# Design review of a nanobody against clostridial histidine ammonia-lyase

The binder covers a surface of histidine ammonia-lyase from Clostridia where strands, helices and a glycine-containing loop lie close to the start of the chain. Aromatic and aliphatic side chains share this surface with charged ones. All structures and binding effects described here are computed, and none has been measured in a laboratory.

The target, possibly a single domain of the enzyme: MYYPNVNNITVIFWDLNNLKIINDTYGHEYGDKALSALASVLYAHSDEQCRRVYRFGGDEFVMIIDNPHDGEADRIISAVKDELMKCSYDISIEISSAVGIASGNGSDIIEIVKNADSAMYADKQLYHHR

The starting nanobody, of 123 residues: EVQLVESGGGLVQPGGSLRLSCAASGFNFGDYWMSWVRQAPGKGLEWVATINEDGSSTDYVDSVQGRFTISRDNAKKSLYLQMNSLRAEDTAVYYCARLAILLPGGYLIVLKRGQGTLVTVSS

Numbering runs sequentially along each chain and follows no antibody scheme. At the start, binder D31 and W33 in CDR1 and E53 in CDR2 meet the target loop at G57 and G58. In CDR3, L99 and I101 lie against target F56 and its neighbors, L103, P104 and Y107 cover the area around target Y3, R52 and Y54, and I109 and L111 rest on the helix bearing target I109, V113 and K114. Every change is in the binder, and each variant is made from and compared with the working design, the best one so far.

1. Per the model, A100R with P104E probably impairs recognition of the target. In the working design, binder A100 only grazes target F56, while P104 rests against target R52. The variant cannot be placed reliably on the target, so its contacts are unknown. Glutamate could in principle pair with that arginine, but losing a rigid proline and adding a bulky charge nearby may disturb CDR3. Neither change is kept.

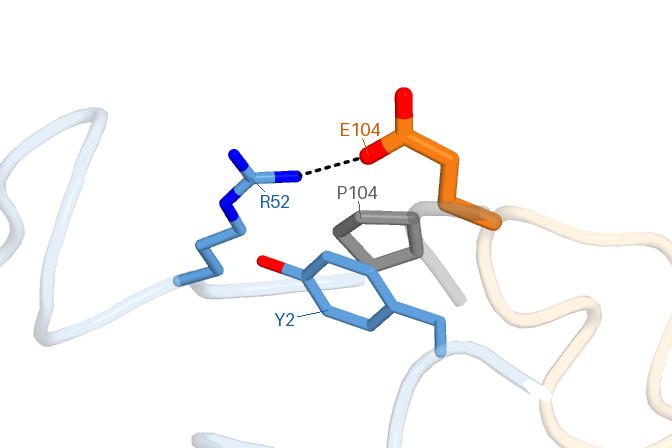
P104E is shown near target Y2 and R52, with the old side chain gray, the new one orange and target residues blue. The close-ups each come from a single predicted structure, whose polar contacts are dashed; some don't hold up in repeat predictions, and the text doesn't count them.

2. Y107T with L111I, against the working design, is predicted to be about equivalent. Binder Y107 lies against target M1, Y3 and I109, whereas the small threonine finds no lasting partner. Binder I111 keeps leucine's contacts with target V113 and K114 and adds D117, while I101 loses target I64. Either the tyrosine contributes little or gains offset losses. The starting sequence remains the working design.

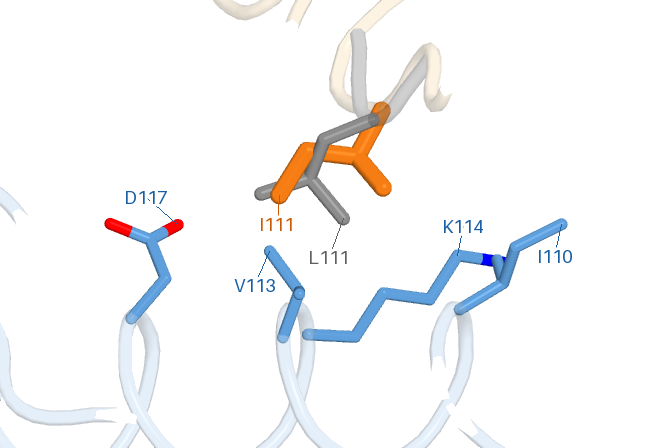
L111I is shown with target I110, V113, K114 and D117.

3. E53T with K112N, in CDR2 and CDR3, is predicted to disfavor binding. Binder E53 touches target G57 and hydrogen-bonds to the backbone of G58, while K112 only brushes target D117. No dependable complex emerges for the variant. Threonine may be too short for that hydrogen bond, and asparagine removes a positive charge near an acidic residue, but the effects cannot be separated. Both changes are dropped.

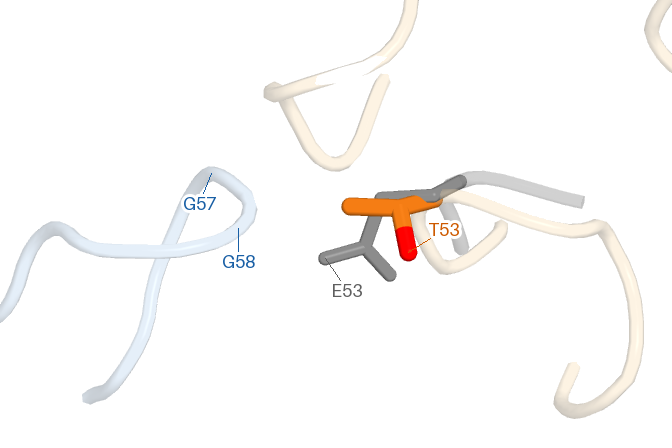
E53T is shown beside target G57 and G58.

4. In silico, Y32N with L102P should lower affinity. Both original residues are marginal at the interface, with binder Y32 skimming target G57 and E60, and L102 skimming target Y54. These contacts do not explain the loss, and the variant's placement is uncertain. Proline restricts the backbone and might misalign the flanking binder residues I101 and L103. The working design stands.

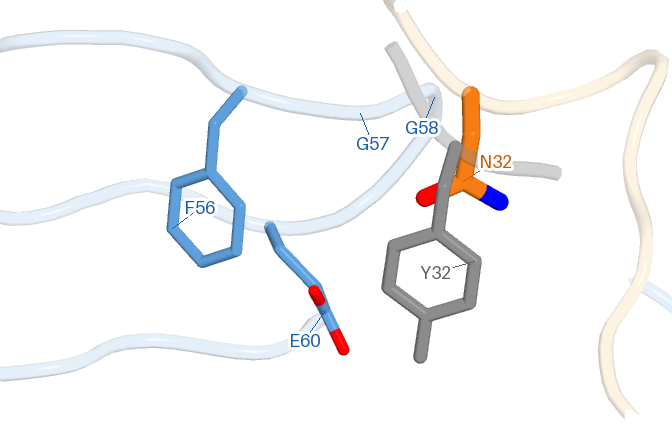
Y32N is shown with target F56, G57, G58 and E60.

5. Per the model, L103D with Y107H probably weakens recognition. Binder L103 sits against target Y3 and Y54, next to where Y107 covers target M1, Y3 and I109. The variant has no trustworthy bound arrangement. Burying aspartate's charge between aromatic rings is a plausible cost, although histidine may contribute too. Neither change goes forward.

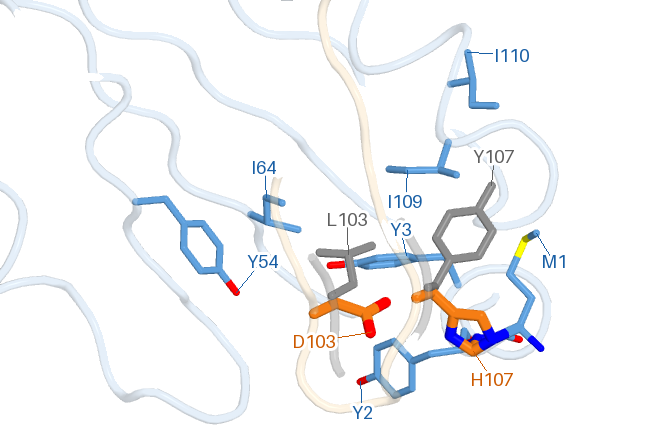
Y107H and L103D are shown with target M1, Y2, Y3, Y54, I64, I109 and I110.

6. W33F, against the working design, gives stronger predicted binding. The CDR1 tryptophan contacts target G57. Phenylalanine keeps that contact, adds packing against target F56 and forms a backbone-to-backbone hydrogen bond with it. The smaller ring probably lets the main chains approach closely enough to pair while still covering the loop. This change is made alone, so it earns the credit, and F33 enters the working design.

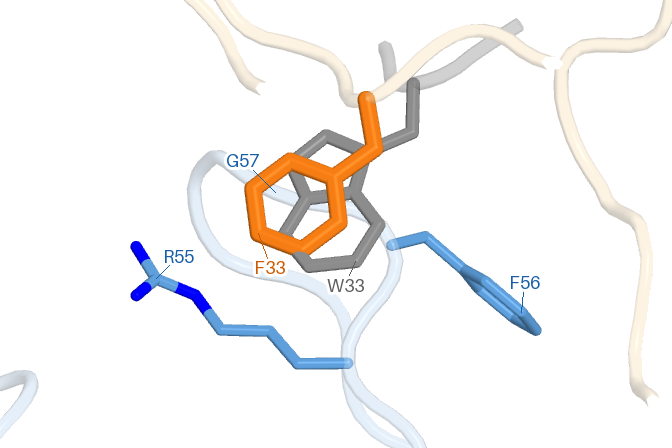
W33F is shown beside target R55, F56 and G57.

7. F33E with L102F, in CDR1 and CDR3, is predicted to disfavor binding strongly. Glutamate replaces the ring lying on target F56 and G57, and phenylalanine enlarges a residue that hardly reaches target Y54. The model settles on no reliable complex. A carboxylate is likely a poor substitute for that nonpolar packing, though added bulk in CDR3 could also hurt. The working design keeps F33 and L102.

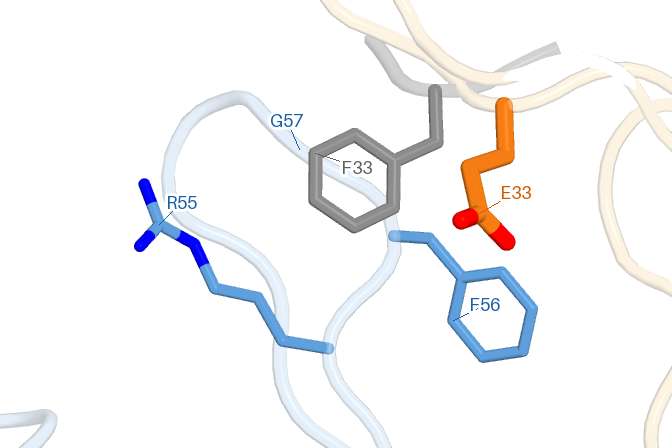
F33E is shown beside target R55, F56 and G57.

8. In silico, F33N with L99I should reduce affinity. Binder F33 and L99 both contact target F56, so this variant alters that ring's partners in both CDR1 and CDR3. Its new contacts cannot be established. Asparagine offers less nonpolar surface, and isoleucine branches closer to the backbone than leucine, so either could loosen the fit. Both are set aside.

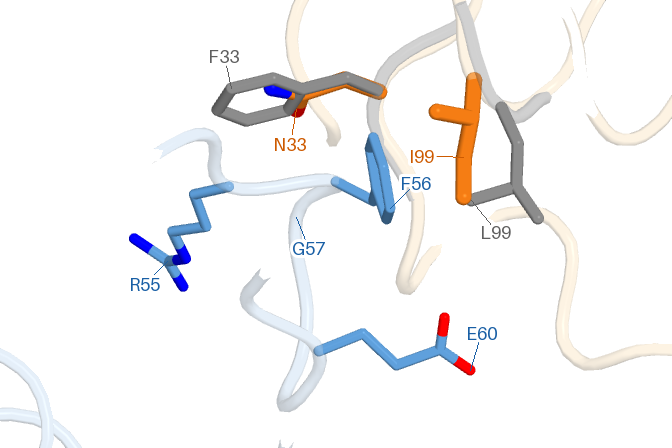
F33N and L99I are shown with target R55, F56, G57 and E60, with the variant overlaid on the earlier design's pose.

9. Per the model, E53D with L99K probably enhances recognition. Binder K99 retains leucine's packing against target F56 and adds salt bridges to target E60 and D117. The shorter D53 gives up glutamate's contact with target G57 and its hydrogen bond to G58, which it now only grazes. Elsewhere, binder L111 gains target F13 and D117, and K112 loses a salt bridge to target D117. Lysine is the likelier source of the gain, since its hydrocarbon stem suits the ring and its charged tip suits the acids, but it is not tested alone here. Both changes are carried forward.

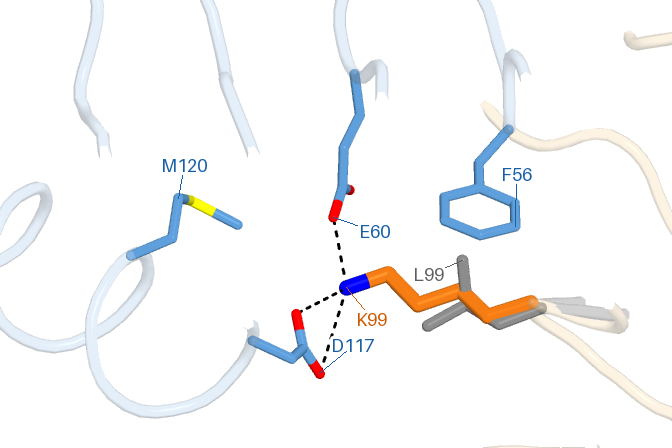
L99K is shown with target F56, E60, D117 and M120.

10. I101M with L103I, against the working design, gives much weaker predicted binding. Binder M101 still meets target Y54 and F56 but trades I64 for V62. Binder I103 keeps target Y3 and loses Y54. Farther away, binder F33 loses target R55 and Y107 loses target M1. Both replacements are hydrophobic, which suggests that side-chain shape matters on this patch, though the blame cannot be divided. Neither is kept.

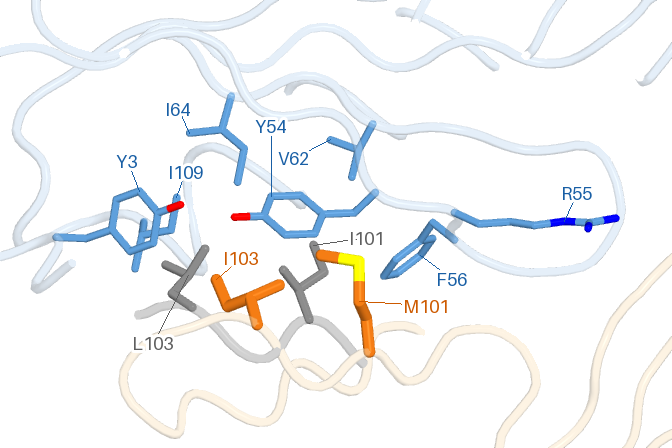
I101M and L103I are shown with target Y3, Y54, R55, F56, V62, I64 and I109.

11. D53N with L103Q, in CDR2 and CDR3, is expected to disfavor binding heavily. Binder N53 stays peripheral, lightly touching target G57 and G58. Binder Q103 keeps leucine's contacts with target Y3 and Y54 and adds hydrogen bonds to both. However, binder Y107, I109 and L111 lose target M1, V113 and K114, respectively. The new bonds may fail to repay the cost of stripping water from an amide, and CDR3 appears to sit less snugly. The working design is unchanged.

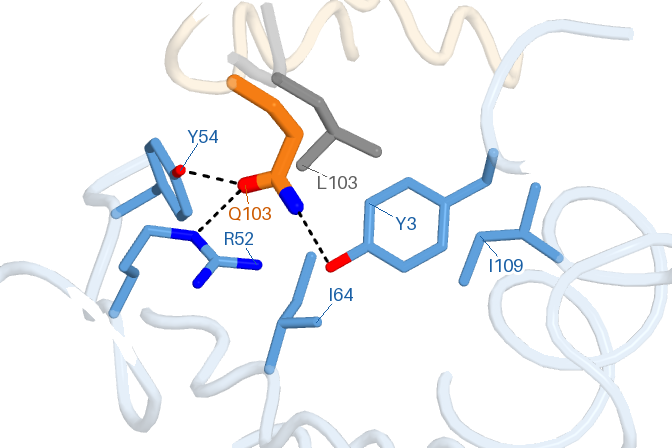
L103Q is shown with target Y3, R52, Y54, I64 and I109.

12. In silico, D53M with P104E should lower affinity. Methionine reaches farther than aspartate and lies against target G57 and G58. Binder P104 contacts target Y3 and R52, whereas E104 meets target Y2 and forms no salt bridge with the arginine. Binder F33 also loses target R55. This result and variant 1 hint that proline helps shape CDR3, although each includes another change. Both changes are discarded.

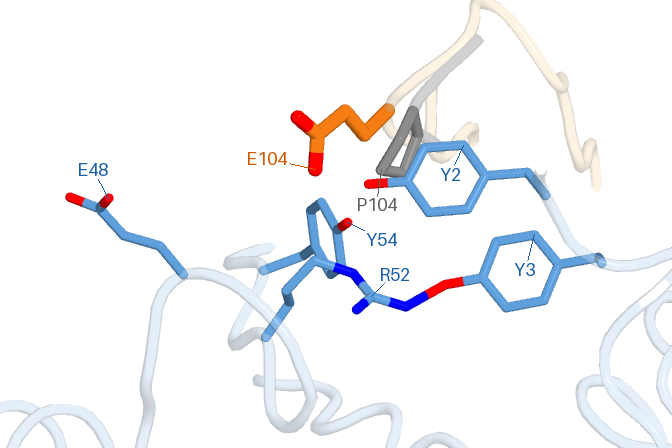
P104E is shown with target Y2, Y3, E48, R52 and Y54.

13. Per the model, L103I with I109M probably impairs recognition severely. Binder L103 spans target Y3 and Y54, and binder I109 rests on target I109 and V113. The variant yields no credible placement to inspect. It shares L103I with variant 10, another large loss, which casts suspicion on isoleucine's branching at that position without clearing the flexible methionine. Neither change is retained.

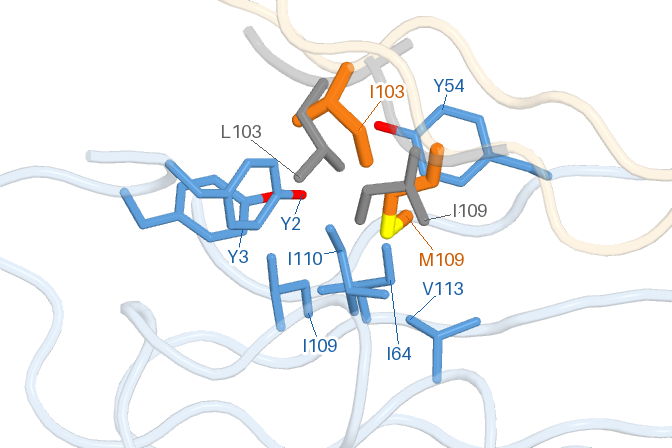
L103I and I109M are shown with target Y2, Y3, Y54, I64, I109, I110 and V113.

14. I109L, against the working design, gives weaker computed binding. The leucine keeps target I109 and V113 and adds I110. Around it, binder Y107 loses target M1, and L111 loses target K114 and D117. Moving the side chain's branch point probably shifts this stretch of CDR3 on the helix, so that a local gain comes at its neighbors' expense. Isoleucine stays.

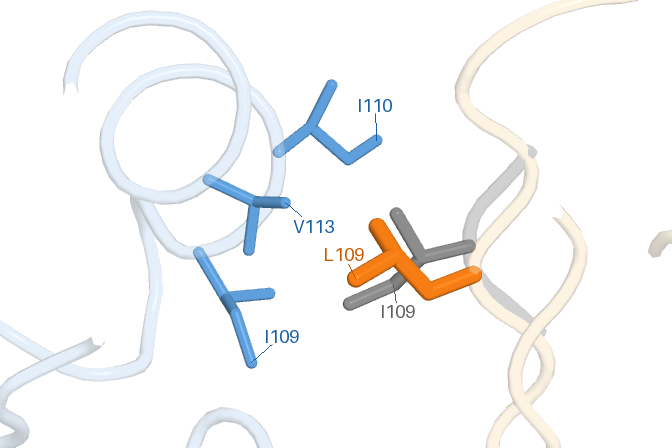
Binder I109L is shown with target I109, I110 and V113.

15. K99H, within CDR3, is predicted to disfavor binding. Histidine still lies against target F56 and hydrogen-bonds to E60, but the salt bridges to target E60 and D117 disappear. Binder I109 also loses target V113, and L111 loses target F13 and D117. Histidine is shorter and mostly neutral, so this single change supports the inference that lysine's reach and charge matter here. K99 stays.

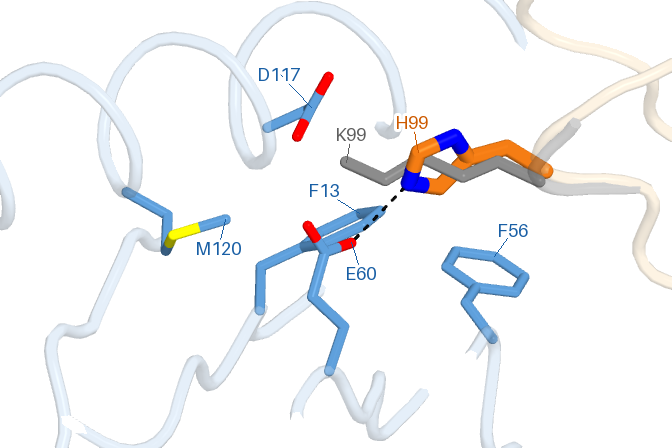
K99H is shown with target F13, F56, E60, D117 and M120.

16. In silico, D31N with Y107L should raise affinity. Binder N31 preserves the backbone hydrogen bond with target G58 and adds a hydrogen bond to target D59, where a neutral amide plausibly also relieves repulsion between aspartates. Binder L107 contacts target Y2 in place of M1, Y3 and I109. Binder K99 gains packing against target E60, and binder I109 moves from target I109 to I110. Neither change can be credited alone, and both join the working design.

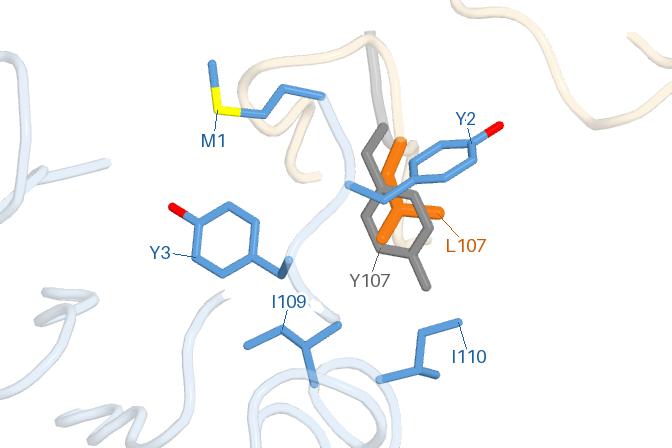
Y107L is shown with target M1, Y2, Y3, I109 and I110.

The best design overall is variant 16, which carries D31N, W33F, E53D, L99K and Y107L. Its predicted binding is far better than that of the starting nanobody, and its interface is modelled with moderate confidence.

Its sequence: EVQLVESGGGLVQPGGSLRLSCAASGFNFGNYFMSWVRQAPGKGLEWVATINDDGSSTDYVDSVQGRFTISRDNAKKSLYLQMNSLRAEDTAVYYCARKAILLPGGLLIVLKRGQGTLVTVSS

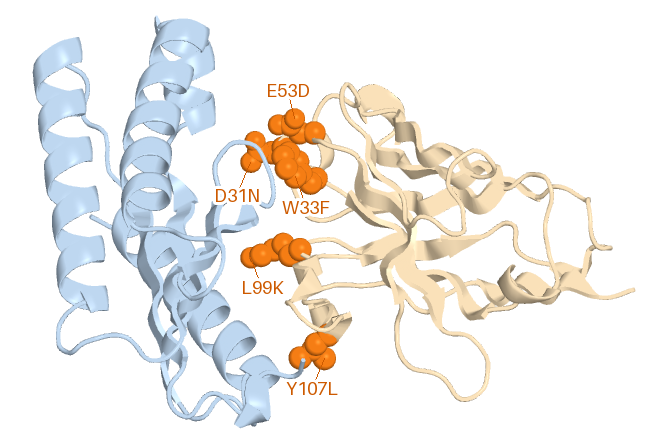
The whole final complex is shown with the target pale blue, the binder pale orange and the side chains that differ from the start as orange spheres.

Along the target loop, the predictions favor close backbone pairing and side chains that suit the nearby acids. Phenylalanine at binder position 33 covers target R55, F56 and G57 and does better than tryptophan, while variants with glutamate or asparagine there fare worse. Binder position 99 favors a long, positive side chain, with lysine lying along target F56 and reaching E60 and D117 more effectively than histidine. Binder N31 and Y32 add hydrogen bonds to target D59 and E60, respectively, although the support for N31 comes from a paired change.

Across the strands and helices, the predictions favor nonpolar side chains of particular shapes: binder I101 on target Y54 and F56, L103 on target Y3 and Y54, P104 on target R52, I109 on target I110 and V113, and L111 on target F13, V113, K114 and D117. Binder positions 53, 107 and 111 appear to allow some variation. The modelled results argue against leucine at binder position 109 and, from paired changes only, against polar or charged residues at 103 and glutamate at 104. Even conservative hydrophobic swaps at 101, 103 and 109 deserve caution, because a contact gained at one position can come with losses along the rest of CDR3.